Interviewer: The surface our nanobody covers is a mostly helical patch, mixing hydrophobic and charged side chains, on a DUF2294 family protein from Actinomycetota.

The target sequence is: MNAKATPGAGPRRPVAEVDAKPAASGIALAGGHLLSAISTSIVGILRDHYGRGPMRAKTYALDDIIVVVMRGSGFTPLEQTIMDSGEPDRVIAMREDFQRVMAERYKQTIEGLTGRNVLAFLSQAHVEPDITMEIFFVDRPLDGFGALELVEPE

The starting nanobody is: EVQLLESGGGEVQPGGSLRLSCAASGFTLSESVTSWYRQAPGKQREWVSTILVLGRTFYAESVKGRFTISRDNAKNTLYLQMSSLRAEDTAVYYCAKSKYLLSIGEEDDVAYWGQGTLVTVKP

Backbone model:
Amino acid sequence: MNAKATPGAGPRRPVAEVDAKPAASGIALAGGHLLSAISTSIVGILRDHYGRGPMRAKTYALDDIIVVVMRGSGFTPLEQTIMDSGEPDRVIAMREDFQRVMAERYKQTIEGLTGRNVLAFLSQAHVEPDITMEIFFVDRPLDGFGALELVEPE
Amino acid sequence: EVQLLESGGGEVQPGGSLRLSCAASGFTLSESVTSWYRQAPGKQREWVSTILVLGRTFYAESVKGRFTISRDNAKNTLYLQMSSLRAEDTAVYYCAKSKYLLSIGEEDDVAYWGQGTLVTVKP
Repeated sequence: MNAKATPGAGPRRPVAEVDAKPAASGIALAGGHLLSAISTSIVGILRDHYGRGPMRAKTYALDDIIVVVMRGSGFTPLEQTIMDSGEPDRVIAMREDFQRVMAERYKQTIEGLTGRNVLAFLSQAHVEPDITMEIFFVDRPLDGFGALELVEPE
Repeated sequence: EVQLLESGGGEVQPGGSLRLSCAASGFTLSESVTSWYRQAPGKQREWVSTILVLGRTFYAESVKGRFTISRDNAKNTLYLQMSSLRAEDTAVYYCAKSKYLLSIGEEDDVAYWGQGTLVTVKP
């Protein structure tokens, strides 16, 4: 796909089929196309194993950090019943277990798309509002993304 | 071929105990989300309990504290230990494998059902 996302554009470009991309060519996706491919792949993994995906996913890259923010998957009827009984921590715990089960798949996806090694993966779920964050620390910054000035140690 | 075969049902007095088994074949229990459901005569099938891939368990309020879901990975067998049984626990109990790794209590997300085992708690 030769089309390029405009940096800072609003809605993501249509989901590209990254798995049909250049196989082992050494040419990596860059810029907005890479972010969109990451979002598409993570959402796809979620849908395949959860059965419901977020209504919205957006990927950010800065320095050695990649963040995927997912919103709006909603509650299943059981989860809603647990929420209505005043036990949101049980819903959060269940969702965090899922993230732990999926961690290797997510890391492999990031490594495959970016050519980086994932050094750490952090995941957090929140339920009112419904937000999930997948945070990847990689071994070096992604090409084509800016770096913010680091906070001075003093 | 995925198969789920329940056993261990029978008659029991109120306050009694019973352990149900579900022998699974065609898939690995420890990599799956599996559940027990039950259907009382004339009622809709209802969720009872689920065990997730990493072993976290969930229970319907009506059975919490009385029933325990567990599994034996070496035997690929799911269990439901029932205690303090009541007349309202009388039902056919079904073992179920979910399509998904997070869906709990969603009957539409069940990929495979066992044939069921009858539990009768005498009045």

How should we read the trials?

Designer: All structures and outcomes are computed, not measured in experiments. Each trial alters the best design so far, the current lead, and is compared with it. Numbering is sequential along each chain, without an antibody scheme.

Interviewer: Would F58→L, in the binder's CDR2, tighten or loosen the grip on the target?

Designer: Tighten it, the predictions say. The starting design has no reliable placement, whereas this variant settles with L58 against target M94. Leucine is a natural hydrophobic partner for methionine, though there are no earlier contacts to compare. This becomes the current lead.

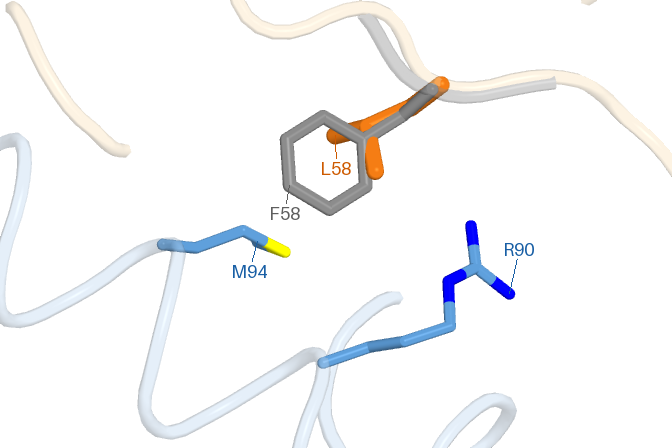
F58→L beside target R90 and M94, with the old side chain gray, the new one orange and target residues blue. Here and below, any dashes link polar atoms that lie close in one sampled model; the discussion ignores those that don't recur across predictions.

Interviewer: I claim that L102→F + I104→L, in CDR3, makes a better binder. Agree or disagree?

Designer: Agree, it is predicted to bind better, and both swaps stay. Binder L102 lies against target Y50, M94 and F98; phenylalanine keeps those and adds T76, E79 and R95. Binder position 104 meanwhile goes from resting on target L78 to grazing it. The ring plausibly fills its pocket better, but the swaps arrive together, so neither gets sole credit.

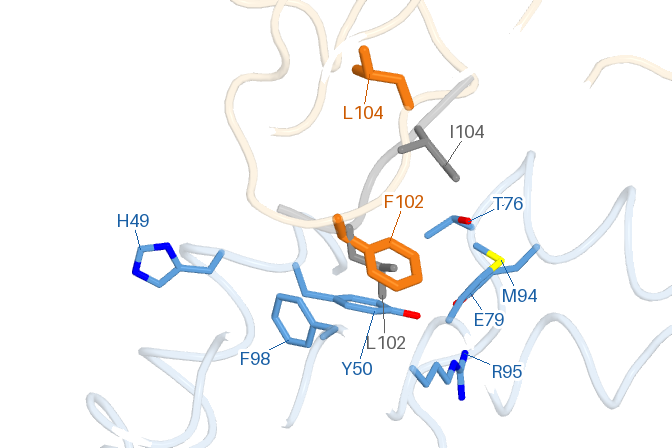
L102→F + I104→L, with target Y50, T76, E79, M94, R95 and F98.

Interviewer: Is the R56→K + L101→E variant a stronger binder?

Designer: No, it is predicted to be far weaker, with no dependable pose. In the lead, CDR2's R56 touches target A93 and M94 and forms a salt bridge with D97, though it also sits near the positive R100. CDR3's L101 meets target F98 and shares a backbone hydrogen bond with H49. Lysine's shorter reach or a charge beside F98 could be responsible.

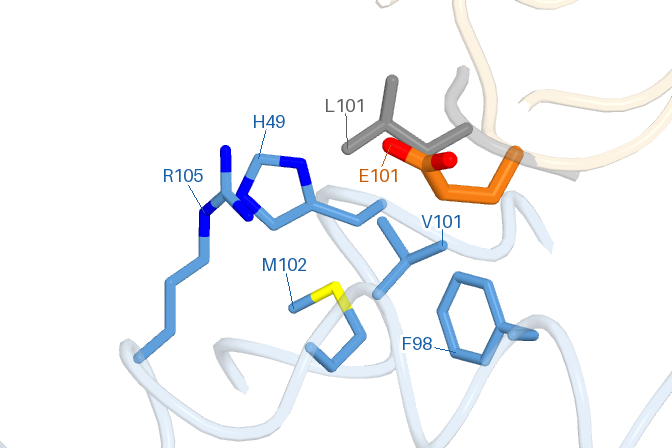
L101→E overlaid on the earlier design's pose, near target H49 and F98.

Interviewer: Which direction does affinity move with V53→W, in CDR2?

Designer: Sharply downward, as modelled. Binder V53 makes a small hydrophobic contact with target V101, and with tryptophan no convincing complex emerges. I infer that the space suits a compact side chain and cannot take a double ring.

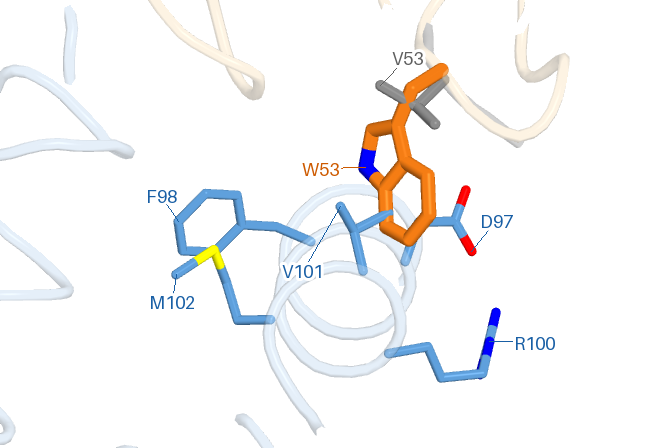
V53→W overlaid on the earlier design's pose, near target D97, F98 and V101.

Interviewer: Would L58→W + Y100→L tighten or loosen the grip?

Designer: Loosen it greatly, by prediction. Binder W58 keeps target M94 and reaches I82 and R90. In CDR3, Y100 lies across target H49, Y50 and G51, and leucine gives up Y50. Binder F102 also loses target R95. The added contacts apparently fail to compensate, although this trial cannot divide the blame between the swaps.

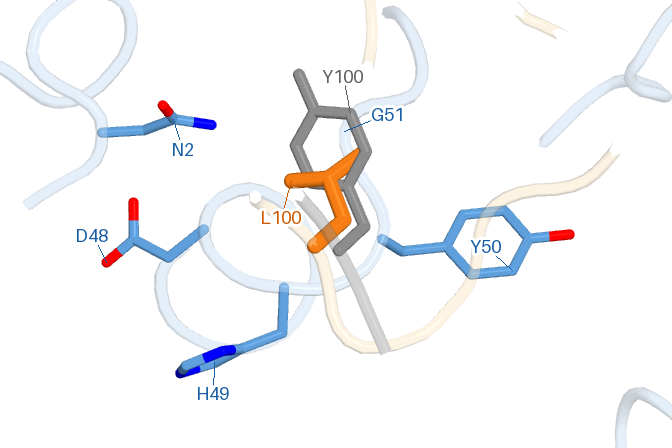
Y100→L beside target H49, Y50 and G51.

Interviewer: Suppose I say F102→Y binds better than the current lead. Do you agree?

Designer: I agree, its computed binding is better. The ring still sits among target Y50, E79, M94, R95 and F98, and there is now a hydrogen bond to E79. Contact with target T76 goes, as does binder L52's packing against target M94. The added hydroxyl likely gives the acidic side chain a partner while preserving the aromatic fit. This is the new lead.

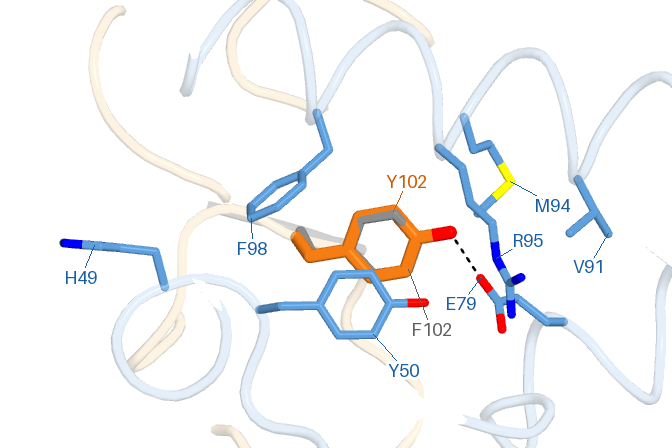
F102→Y among target Y50, E79, M94, R95 and F98.

Interviewer: Is the L58→F variant a stronger binder in this background?

Designer: No, restoring the starting residue weakens predicted binding. Leucine touches only target M94, while phenylalanine adds I82 and R90. Elsewhere, binder Y100 gains target D48, binder L104 settles on target L78, and binder Y102 gains a backbone hydrogen bond to target H49. These gains don't explain the decline, and leucine stays.

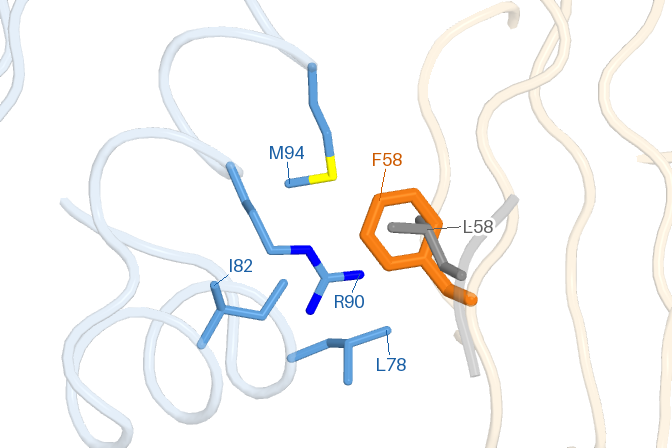
L58→F beside target I82, R90 and M94.

Interviewer: Which way does affinity go with L101→N?

Designer: Downward, in the prediction. Binder L101 rests against target H49 and F98, with its backbone bonded to H49. The variant docks differently, with N101 hydrogen bonding to target S41 and touching L113. Asparagine is close to leucine in size but polar, which suggests that hydrophobic packing here helps hold the lead's orientation.

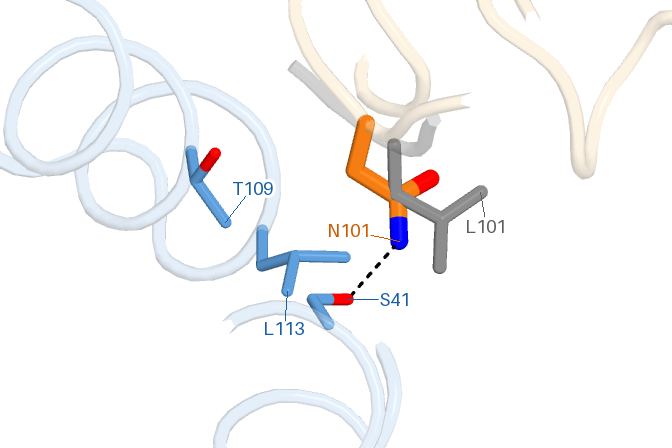
L101→N near target S41, T109 and L113, with the old binder overlaid on the new pose.

Interviewer: Would L29→I + S103→Y tighten the hold or loosen it?

Designer: It is expected to loosen it a great deal, and the variant has no trustworthy placement. In the lead, CDR1's L29 makes no consistent target contact, and CDR3's S103 just brushes target T76 and L78. Tyrosine may crowd that edge, but an effect of isoleucine on the binder's own structure cannot be excluded.

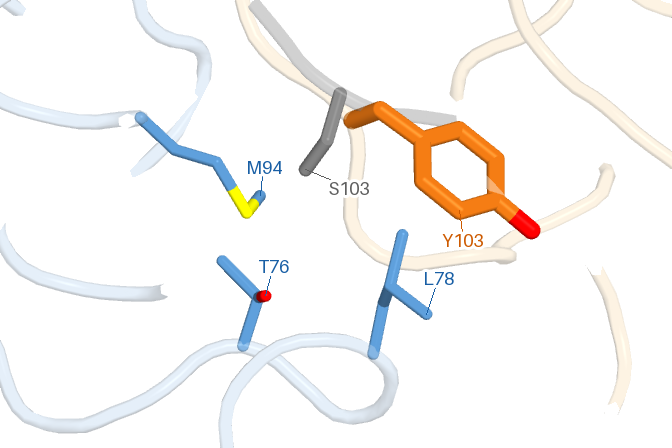
S103→Y overlaid on the earlier design's pose, near target T76, L78 and M94.

Interviewer: My claim is that S103→F alone beats the current lead. Agree or disagree?

Designer: Disagree; it is modelled to bind far worse. The pose shifts, and serine's light touch on target T76 and L78 gives way to a backbone hydrogen bond with target Q108. A large ring seems hard to accommodate here, so faint contact need not mean spare room.

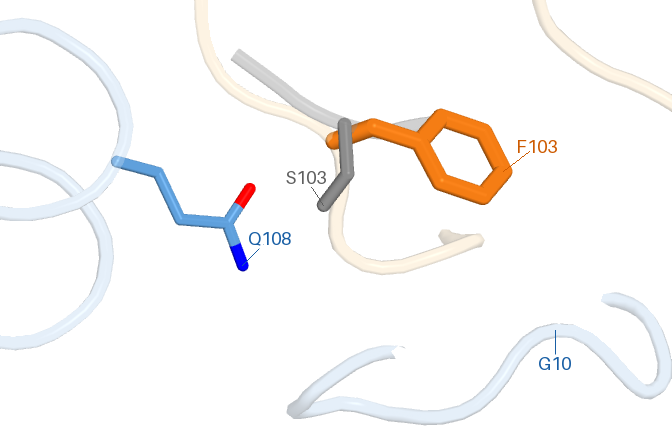
S103→F near target G10 and Q108, with the old binder overlaid on the new pose.

Interviewer: Does L52→F, in CDR2, give a stronger binder?

Designer: No, it is predicted to bind about as well. Either side chain only skims target M94, so the ring apparently finds nothing more to hold. Binder L104 packs more closely on target L78, without evident benefit. The lead keeps L52.

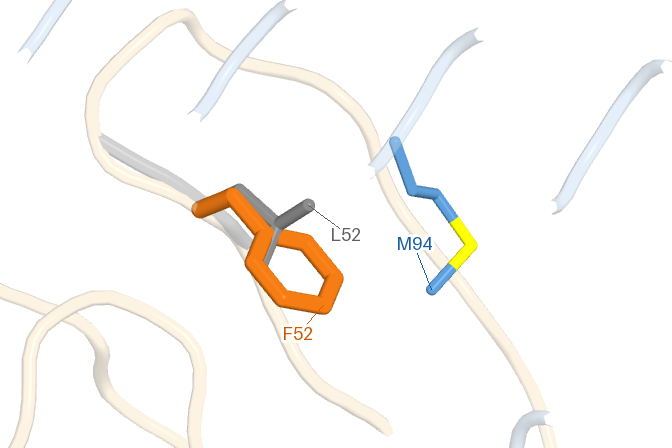
L52→F beside target M94.

Interviewer: Where does affinity move with Y102→W?

Designer: Far downward, computationally. Tyrosine fits among target Y50, M94, R95 and F98 and hydrogen bonds to E79, whereas the tryptophan variant finds no reliable pose. Its larger ring probably exceeds the pocket, and it lacks tyrosine's hydroxyl.

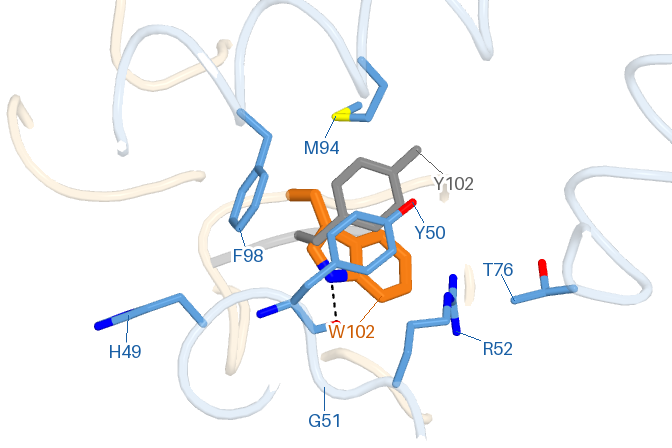
Y102→W with target H49, Y50, T76, M94 and F98.

Interviewer: And would Y102→I tighten or loosen the grip?

Designer: Loosen it, according to the model. Isoleucine retains target Y50 and F98 but loses M94, R95 and E79, hydrogen bond included. Taken together, the variants suggest that leucine and isoleucine underfill this pocket, tryptophan overfills it, and a single ring fits, best of all with a hydroxyl.

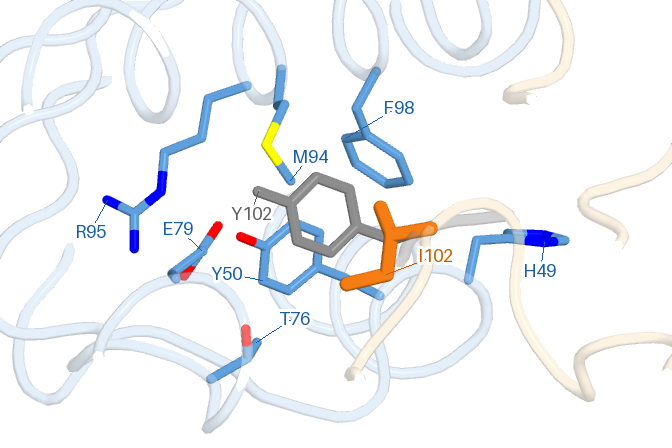
Y102→I among target Y50, E79, M94, R95 and F98.

Interviewer: I propose that L54→F + S103→N improves on the current lead. Agree?

Designer: Disagree; predicted binding is far worse, with no credible docking. In the lead, CDR2's L54 nestles against target D97, R100 and V101, while binder S103 grazes target T76 and L78. Both swaps add bulk, and either could disturb the fit.

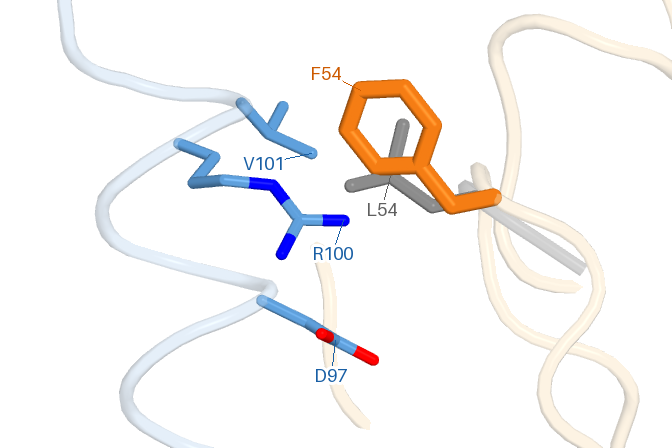
L54→F overlaid on the earlier design's pose, near target D97, R100 and V101.

Interviewer: Is the L104→Y variant a stronger binder?

Designer: No, it is expected to be much weaker. Binder L104 has only glancing contact with target L78, yet tyrosine leaves the complex without a reliable arrangement. Losing so little contact doesn't explain that; crowding or an altered CDR3 shape is only a guess.

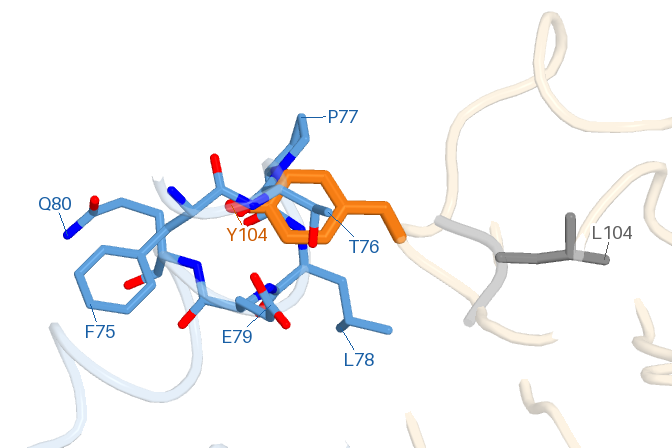
L104→Y overlaid on the earlier design's pose, near target T76, P77 and L78.

Interviewer: Which direction does L101→D take the affinity?

Designer: Steeply downward, by prediction. Leucine's contacts with target H49 and F98 give way to no dependable pose at all. Aspartate would bring a negative charge against a hydrophobic ring, where shedding its surrounding water is likely costly. That fits the earlier paired trial containing glutamate here.

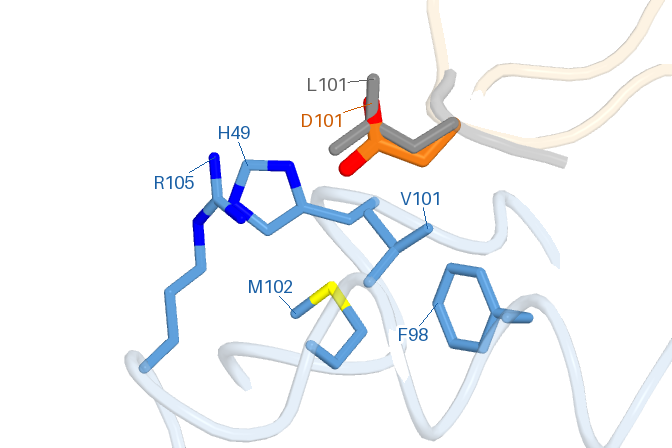
L101→D overlaid on the earlier design's pose, near target H49, F98 and M102.

Interviewer: Would Y100→T tighten or loosen the grip?

Designer: Loosen it considerably, as computed. Threonine keeps target H49 and Y50 but loses G51, and the binder shifts. Its R56 loses target M94 and the salt bridge to D97, its framework W47 trades target L78 for R90, and its L52 picks up target M94 and D97. I infer that tyrosine's broad ring helps position the whole interface.

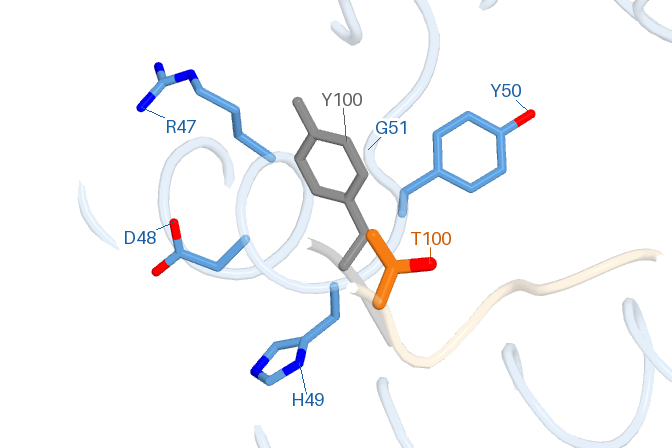
Y100→T beside target H49, Y50 and G51.

Interviewer: Here is a claim: L101→Q is a better binder than the current lead. Agree or disagree?

Designer: Disagree; it is predicted to bind worse. As with asparagine, the binder adopts another pose, and this position leaves target H49 and F98 for S41 and L113. Every polar or acidic replacement tried here accompanies a decline, which points to a need for hydrophobic character.

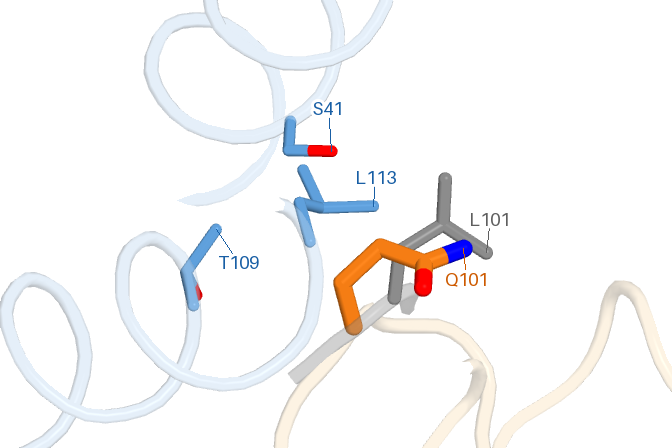
L101→Q near target S41, T109 and L113, with the old binder overlaid on the new pose.

Interviewer: Which design comes out best overall?

Designer: The one carrying F58→L + L102→Y + I104→L, with position 102 reached by way of phenylalanine. It is predicted to bind far better than the start, though confidence in its modelled interface is only moderate.

Its sequence is: EVQLLESGGGEVQPGGSLRLSCAASGFTLSESVTSWYRQAPGKQREWVSTILVLGRTLYAESVKGRFTISRDNAKNTLYLQMSSLRAEDTAVYYCAKSKYLYSLGEEDDVAYWGQGTLVTVKP

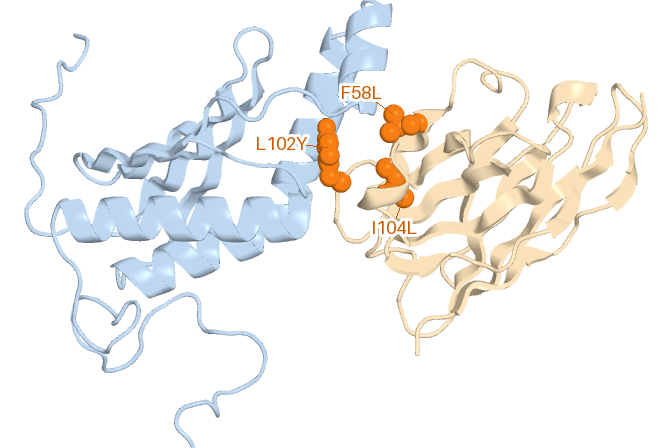
The whole final complex, with the target pale blue, the binder pale orange and the side chains that differ from the start as orange spheres.

Interviewer: So what does this target want from a binder?

Designer: The predictions favor an aromatic, aliphatic, aromatic run in CDR3. Binder Y100 spreads over target H49, Y50 and G51. Binder L101 offers a hydrophobic side chain to target F98 and a backbone hydrogen bond to H49. Binder Y102 fills the pocket lined by target Y50, M94, R95 and F98, and hydrogen bonds to E79.

In CDR2, they favor modest aliphatic side chains, with binder V53 on target V101 and binder L58 on target M94. The best design also keeps its L54 beside target V101 and its R56 paired with target D97, although neither is changed alone. Binder W47 and E106 touch target L78 and P77 respectively, and remain untested.

The predictions argue against polar or acidic residues at binder position 101, smaller side chains at 100, and either tryptophan or isoleucine at 102. They also discourage aromatic bulk at 53, 58, 103 and 104, even where it adds contacts. What they favor is a side chain matched to its space, with polar groups placed where the target offers a partner.